# Fitting an antibody to the acidic face of a SnoaL-like protein

A protein surface crowded with carboxylates is a demanding partner. Each acid that a binder covers gives up water and needs some compensation, while arginines and nonpolar patches nearby make demands of their own. Such is the largely helical site considered here, on a SnoaL-like domain-containing protein from Gammaproteobacteria. The binder is an antibody Fv. All structures and outcomes below are computed, and no binding has been measured.

Target sequence: MAQDIEHLTAALAEFYAELAPADLERVDEFYAPDAHFRDPFNDVRGTPAIRAIYRHMFAQLDNPRFEVLHWACRDDWACILWRFRFSARRLAGGRPLEVEGMSRVRFDAAGRVAAHHDYWDPAAIYRHIPVLRGLLALLQRRLSATT

Starting antibody: VH: QVQLVQSGAEVKKPGSSVKVSCKASGYTFTDYFLHWVRQAPGQGLEWIGYIDPKTGNTEYNQKFKDKATITADESTNTAYMELSSLRSEDTAVYYCARFAPIYHYWGQGTLVTVSS VL: DIQMTQSPSTLSASVGDRVTITCSASSSLFSAHWYQQKPGKAPKLLIYTTKYLESGVPARFSGSGSGTEFTLTISSLQPDDFATYYCHQNKSGRATFGQGTKVEVK

Predicted starting complex, target first:
Amino acid sequence: MAQDIEHLTAALAEFYAELAPADLERVDEFYAPDAHFRDPFNDVRGTPAIRAIYRHMFAQLDNPRFEVLHWACRDDWACILWRFRFSARRLAGGRPLEVEGMSRVRFDAAGRVAAHHDYWDPAAIYRHIPVLRGLLALLQRRLSATT
Amino acid sequence: QVQLVQSGAEVKKPGSSVKVSCKASGYTFTDYFLHWVRQAPGQGLEWIGYIDPKTGNTEYNQKFKDKATITADESTNTAYMELSSLRSEDTAVYYCARFAPIYHYWGQGTLVTVSS
Amino acid sequence: DIQMTQSPSTLSASVGDRVTITCSASSSLFSAHWYQQKPGKAPKLLIYTTKYLESGVPARFSGSGSGTEFTLTISSLQPDDFATYYCHQNKSGRATFGQGTKVEVK
Repeated sequence: MAQDIEHLTAALAEFYAELAPADLERVDEFYAPDAHFRDPFNDVRGTPAIRAIYRHMFAQLDNPRFEVLHWACRDDWACILWRFRFSARRLAGGRPLEVEGMSRVRFDAAGRVAAHHDYWDPAAIYRHIPVLRGLLALLQRRLSATT
Repeated sequence: QVQLVQSGAEVKKPGSSVKVSCKASGYTFTDYFLHWVRQAPGQGLEWIGYIDPKTGNTEYNQKFKDKATITADESTNTAYMELSSLRSEDTAVYYCARFAPIYHYWGQGTLVTVSS
Repeated sequence: DIQMTQSPSTLSASVGDRVTITCSASSSLFSAHWYQQKPGKAPKLLIYTTKYLESGVPARFSGSGSGTEFTLTISSLQPDDFATYYCHQNKSGRATFGQGTKVEVK
């Protein structure tokens, strides 16, 4: 059981670290058919919807890629810490951007991901949008402990 | 549990063809790519290609794209690899395999011997 | 496709020796996998994702590496370890294998 969770988590980490558009057909190898997927912008169920999220990512971003930094697992849960790198013409003048985040996943009894929740700060994107940048900077000044 | 059971050894004449089968059990056949790998006598492992059984889509090693044809039958949970225009250098053990995410599984291998 | 190059091709060793096999990839990988194969048998997975031992694999086997360089180590060779070893990658489903390293009795 503990050995299986480590194997499953290592395989999922490899899948994300090497993810390319061709790998979207392999989502069924890793996810339960009715898997729950949640991130700051999405809350969906089912592998067709999960594929659509990643297809959208590849369509909207230039060279989107994950670097797996660390992961840990226990019982039927795992956490994968990653750095996501990409660029987009409409953000930061097309300069490379980087977002750190974490995936919390739960495996079902068959070893498939049944629940996947991505935690990352979407302000990492918003701060490169002129109107939102100003608003976020003001809010951060009011909420920061160092001001 | 997961098993990949291949068809028996074949002896063929040059110029003929052979079709090797790989019957899968213990998992949902259409959810995983199935790969074919060959090993000539005394040689290393060479990847031939894969099939996605759900869609029928295939990818091949460039070396084998004119030699091998990979198909699958969902109704019988069986993948096939056909080798055409057999030559003596096609003599090898042919494996089907499922790589990742949980353990890698291999068939027992099918010896194809091409001789006059 | 990503080429995997193993070194050495053949290695003569005695029981008790420390054995090291290296594998170079033609482009950067997250991980590599290692197989053991004995004559007449299908390959057996030893190490997945660079460093994690498959169930039932003895602790004398270890793996390491990142990027383009990967290493399999047998800390104290046993009689059961005389076999051929292959590195393997499966990026985007397009698998490739190293040419193999035969570990034989000195």

Residues are numbered sequentially along each chain, not by an antibody convention. Each round makes one or more swaps in the parent, the best design so far, and is judged against it.

At the outset, heavy-chain CDR-H1 and CDR-H2 face the target's E25, D28, E29 and R112, while CDR-H3 reaches its D4, H7, L8 and F30. The light-chain loops run along the target from E6 to D23.

## CDR-H1 and the light-chain loops

Round 1 combines heavy-chain Y32R with light-chain S31A/K91H, and the modelled interface deteriorates sharply. In the parent, heavy-chain Y32 lies against target E29 and hydrogen-bonds to target R112. Light-chain S31 hydrogen-bonds to target E14, and light-chain K91 rests on target E18. The variant cannot be placed reliably, so its contacts are unknown. Losing the serine hydroxyl or bringing a positive charge toward target R112 could each be costly, but the swaps cannot be separated.

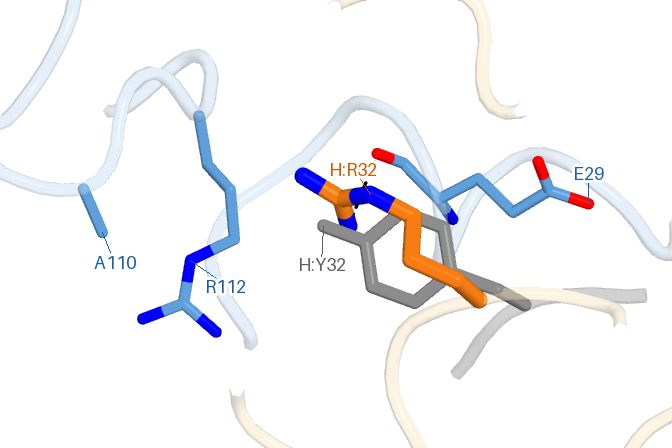
Heavy-chain Y32R beside target E29, A110 and R112, with the old side chain in gray, the new one in orange and target residues in blue. These views use one predicted model apiece and draw its polar contacts as dashes; the text counts only contacts that most of the models share.

Round 2 makes heavy-chain F33N and light-chain F30Y, leaving predicted binding essentially unchanged. The heavy-chain asparagine gives up the ring's packing on target E25 and R26, but touches and hydrogen-bonds to target E29. The light-chain tyrosine keeps most of the phenylalanine's footing, on target E14, A17, E18 and V68, and loses A13. The exchanges may roughly balance, and the starting design remains the parent.

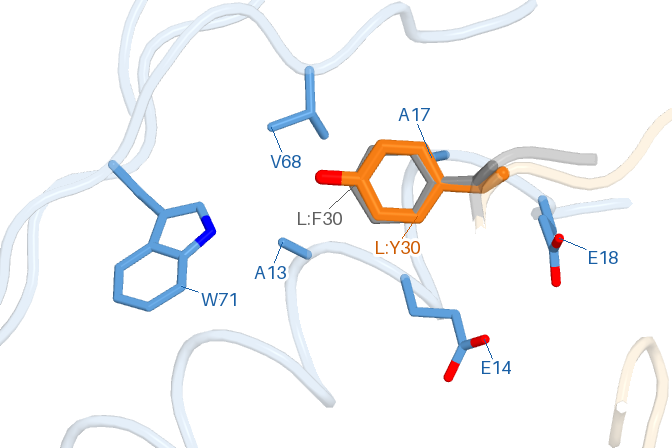
Light-chain F30Y with target A13, E14, A17, E18, V68 and W71.

## CDR-H2 and the edge of CDR-L2

Heavy-chain D52N, the only swap of round 3, is predicted to stabilize the complex. The aspartate sat close to target E25, one negative charge against another. Asparagine has nearly the same shape, but its neutral amide donates a hydrogen bond to that glutamate. Heavy-chain N57 now also packs on target E25, although heavy-chain Y32 loses its bond to target R112. Turning a repulsion into a hydrogen bond is the likely source of the gain, and this design becomes the parent.

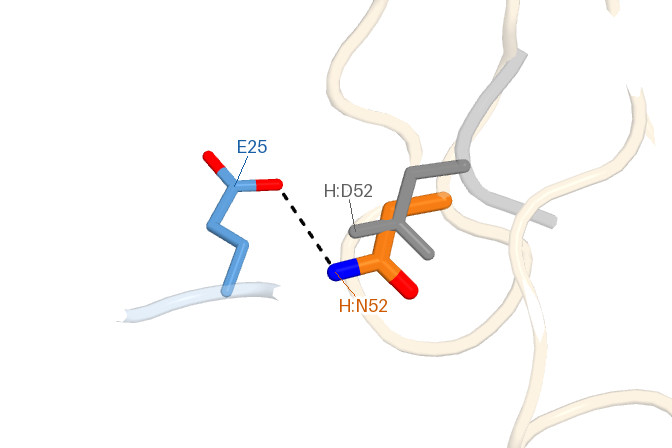
Heavy-chain D52N next to target E25.

With heavy-chain N52R/T55Y in round 4, the antibody is predicted to bind more weakly. Arginine forms salt bridges with target E25 and D28, but it also approaches the positive charge of target R51, and heavy-chain N57 loses its packing on E25. The tyrosine only grazes target D28 and R51, much as the threonine only grazed E25. Repulsion and added bulk may outweigh the new salt bridges, which at an exposed surface must compete with water.

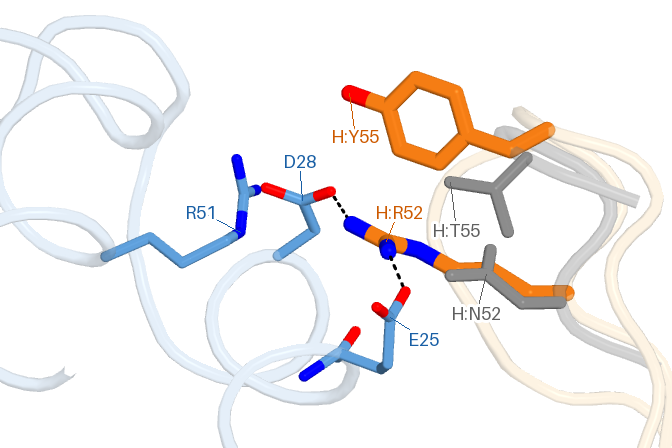
Heavy-chain N52R/T55Y among target E25, D28 and R51.

Round 5 tries light-chain S55Y in CDR-L2, and the modelled interface neither improves nor deteriorates. Neither residue makes lasting contact with the target, so the ring presumably has nothing to pack against. The round 3 design stays as the parent.

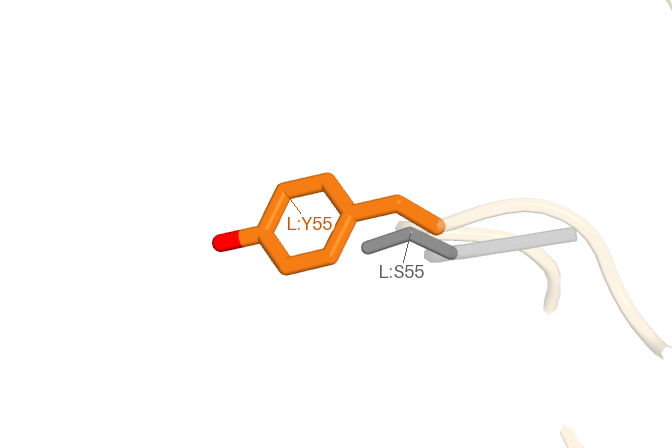
Light-chain S55Y, with no target residue near enough to be drawn.

In round 6, heavy-chain D31E/F33S/N57R is predicted to destabilize the complex severely. Residue 31 trades a backbone hydrogen bond with target E29 for a salt bridge with target R112. Serine at 33 abandons the ring's packing on target E25, R26 and E29. Arginine at 57 leaves E25 to pair with E29, close to the like charge of target R26. The antibody shifts on the target, losing the hydrogen bond from heavy-chain N52 to target E25 and the salt bridge from heavy-chain K54 to target D28. The new ion pairs seem a poor return for that network.

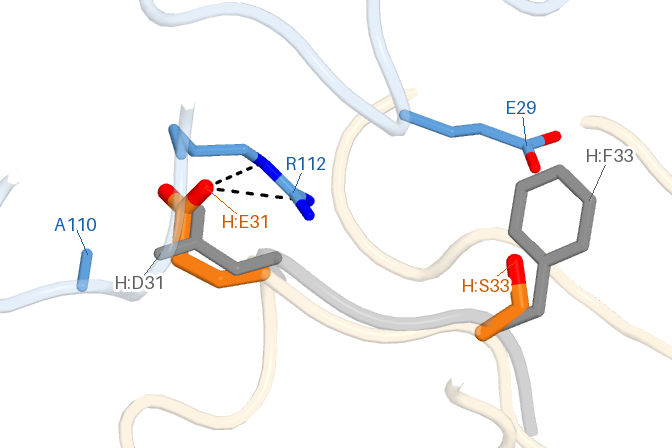
Heavy-chain D31E/F33S near target E29, A110 and R112, with the old binder laid onto the new pose.

## CDR-H3 and the neighboring light-chain surface

Round 7 pairs heavy-chain I102N with light-chain Y52F, and predicted binding holds steady. Both positions lose contact with target H7. The asparagine still touches target L8, however, and the phenylalanine still covers target E6, A10 and W71. That surviving packing suggests that the ring at light-chain 52 matters more than its hydroxyl. Neither swap is kept.

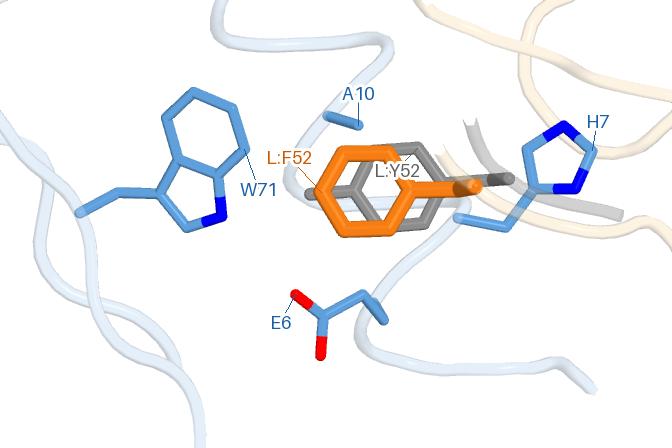
Light-chain Y52F against target E6, H7, A10 and W71.

The modelled interface deteriorates greatly in round 8, with heavy-chain A100L and light-chain G93Y. Both original residues are small and only brush the target near R26. The leucine gains no real packing, while the tyrosine settles on target R26 and hydrogen-bonds to target E29. Elsewhere, light-chain Y52 loses touch with target H7. These contacts do not explain so large a loss, though crowding or the removal of a flexible glycine from CDR-L3 might.

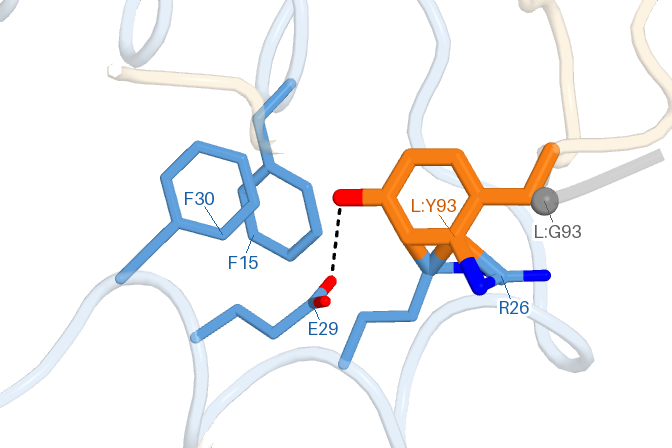
Light-chain G93Y with target F15, R26, E29 and F30.

Light-chain Y48R/K91Y, in round 9, is predicted to destabilize the complex. At framework position 48, tyrosine packed on target A11, whereas arginine lies against target H7 and finds no salt bridge. Tyrosine at 91 touches target E18 as the lysine did, but offers it no opposite charge. Heavy-chain F33 also loses its packing on target E29. A positive charge may have been removed where it helps and added where it has no partner.

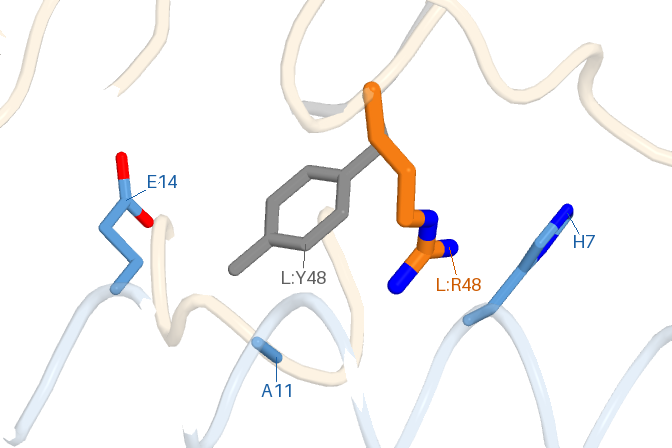
Light-chain Y48R near target H7, A11 and E14.

Round 10 introduces light-chain L53T, with no appreciable change in predicted binding. The leucine's link to the target was a hydrogen bond from its backbone to Q3. Threonine lacks that link and only skims target H7, which suggests that this peripheral position contributes little. The parent is still the round 3 design.

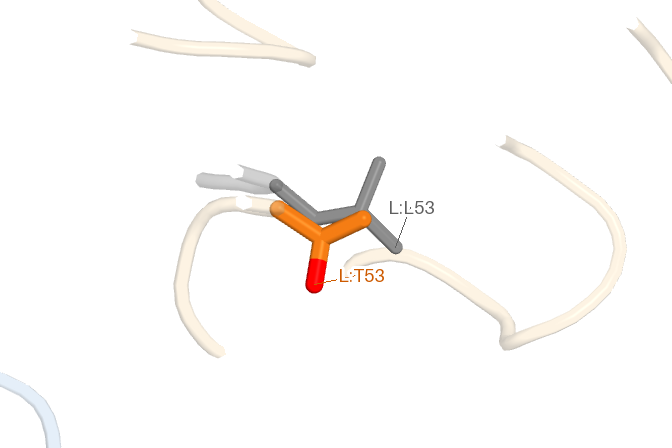
Light-chain L53T, with no target residue close enough to appear.

## Aromatic positions across both chains

Round 11 joins heavy-chain Y32F to light-chain Y48G, and the modelled interface improves. Phenylalanine keeps the packing on target E29 and adds target R112. The hydroxyl it lacks had already stopped bonding to that arginine in the parent. Glycine gives up the light-chain ring's contact with target A11, while neighboring light-chain T49 gains a hydrogen bond to target H7. Light-chain F30 loses some of its contacts. Shedding an idle hydroxyl or making room near target H7 could each help, so neither swap can take the credit alone. Both pass into the new parent.

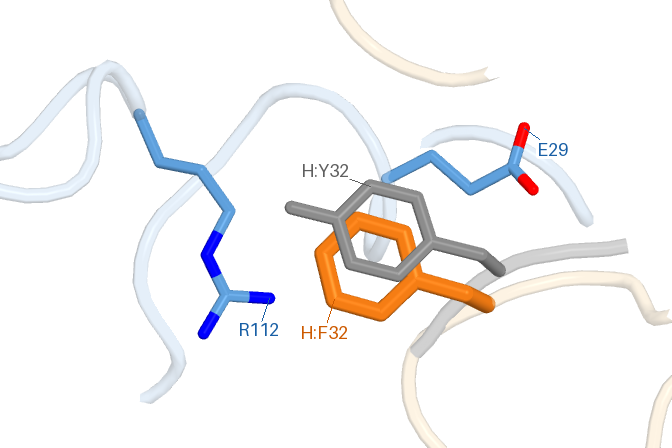
Heavy-chain Y32F with target E29 and R112.

After heavy-chain T55S/Y103E and light-chain L29V in round 12, the complex is predicted to be about as stable as before. Serine, like threonine, hardly reaches target E25, and the valine merely grazes target E18, where leucine made no regular contact. Heavy-chain Y103 had packed on and hydrogen-bonded to target D4, whereas the glutamate does not engage the target. The tyrosine's contacts therefore look dispensable, unless another change masks their loss. The parent is retained.

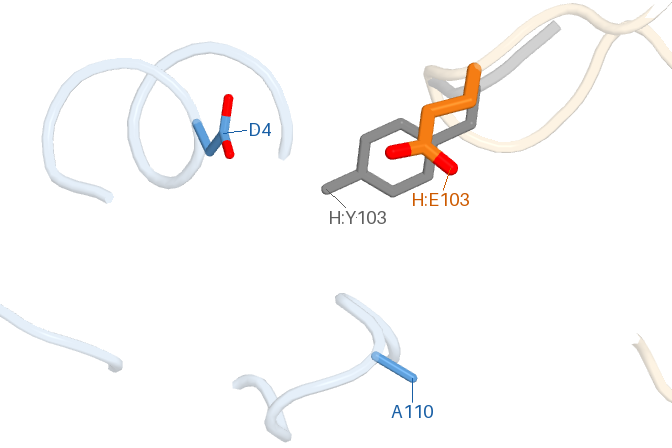
Heavy-chain Y103E with target D4 and A110.

Round 13 brings heavy-chain I102F and light-chain Y52K, and the antibody is predicted to bind much more weakly. Phenylalanine keeps the isoleucine's contacts with target H7 and L8 but loses D4. Lysine forms a salt bridge with target D4 and still touches H7, yet leaves target E6 and A10, which the ring had covered. Since light-chain Y52F was tolerated in round 7, losing the ring is a plausible cause. A poor fit of the larger heavy-chain residue is also possible.

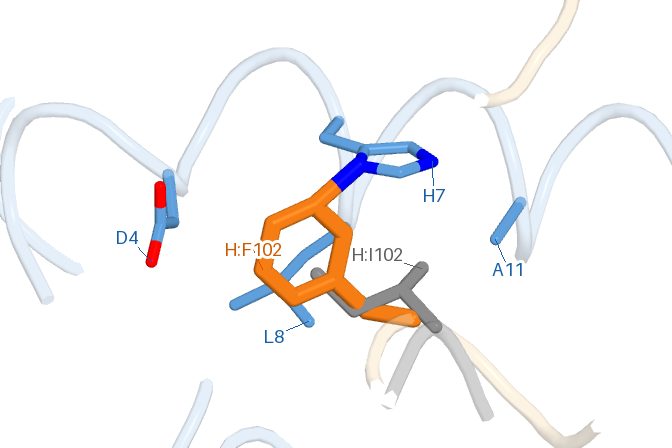
Heavy-chain I102F beside target D4, H7, L8 and A11.

Heavy-chain F33L/T55S/Y103E, in round 14, is predicted to bind more tightly. Leucine preserves the phenylalanine's packing on target E25, R26 and E29, along with its backbone hydrogen bond to E29. The serine now hydrogen-bonds to target E25, and heavy-chain N52 adds a bond to that residue's backbone. The glutamate again gives up the tyrosine's hold on target D4. T55S/Y103E brought no net gain in round 12, so the smaller leucine may let CDR-H2 settle around target E25. That round also included light-chain L29V, however, so the comparison does not isolate F33L. All three swaps are kept.

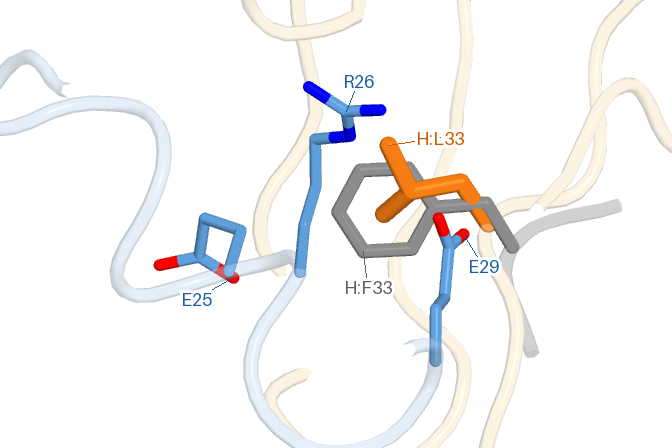
Heavy-chain F33L against target E25, R26 and E29.

## The assembled interface

The round 14 design is the best overall, carrying heavy-chain Y32F/F33L/D52N/T55S/Y103E and light-chain Y48G. Its interface is modelled with confidence, and it is predicted to bind far more tightly than the starting antibody.

Final antibody: VH: QVQLVQSGAEVKKPGSSVKVSCKASGYTFTDFLLHWVRQAPGQGLEWIGYINPKSGNTEYNQKFKDKATITADESTNTAYMELSSLRSEDTAVYYCARFAPIEHYWGQGTLVTVSS VL: DIQMTQSPSTLSASVGDRVTITCSASSSLFSAHWYQQKPGKAPKLLIGTTKYLESGVPARFSGSGSGTEFTLTISSLQPDDFATYYCHQNKSGRATFGQGTKVEVK

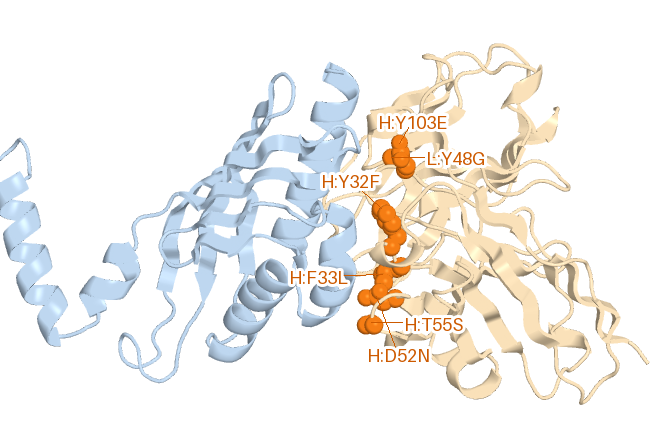
The final complex, with the target in pale blue, the binder in pale orange and side chains that differ from the start as orange spheres.

Around target E25, the predictions favor compact, neutral hydrogen-bond donors: heavy-chain N52, S55 and N57. The evidence is clearest at 52, where a single swap shows asparagine outperforming aspartate. Beside these donors, heavy-chain K54 pairs with target D28, and heavy-chain D31 with target R112.

Packing carries much of the remaining interface. The best model places nonpolar heavy-chain F32 and L33 over the target's E25 to E29 stretch, and heavy-chain P101 and I102 against target F30, H7 and L8. It keeps aromatic rings at light-chain 30, over target A13 to E18, and at light-chain 52, over target E6 to A10. Small light-chain hydroxyl residues, S31, T49 and S92, bond to target E14, H7 and D23 respectively, and light-chain K91 stays beside target E18.

The predictions argue against an acid at heavy-chain 52. More tentatively, because the swaps came in groups, they disfavor bulk at heavy-chain 100 and light-chain 93, and the loss of the ring at light-chain 52. They also discourage adding positive charge simply because the surface is acidic: every variant with a new arginine or lysine is predicted to bind more weakly than its parent, even when it forms a salt bridge.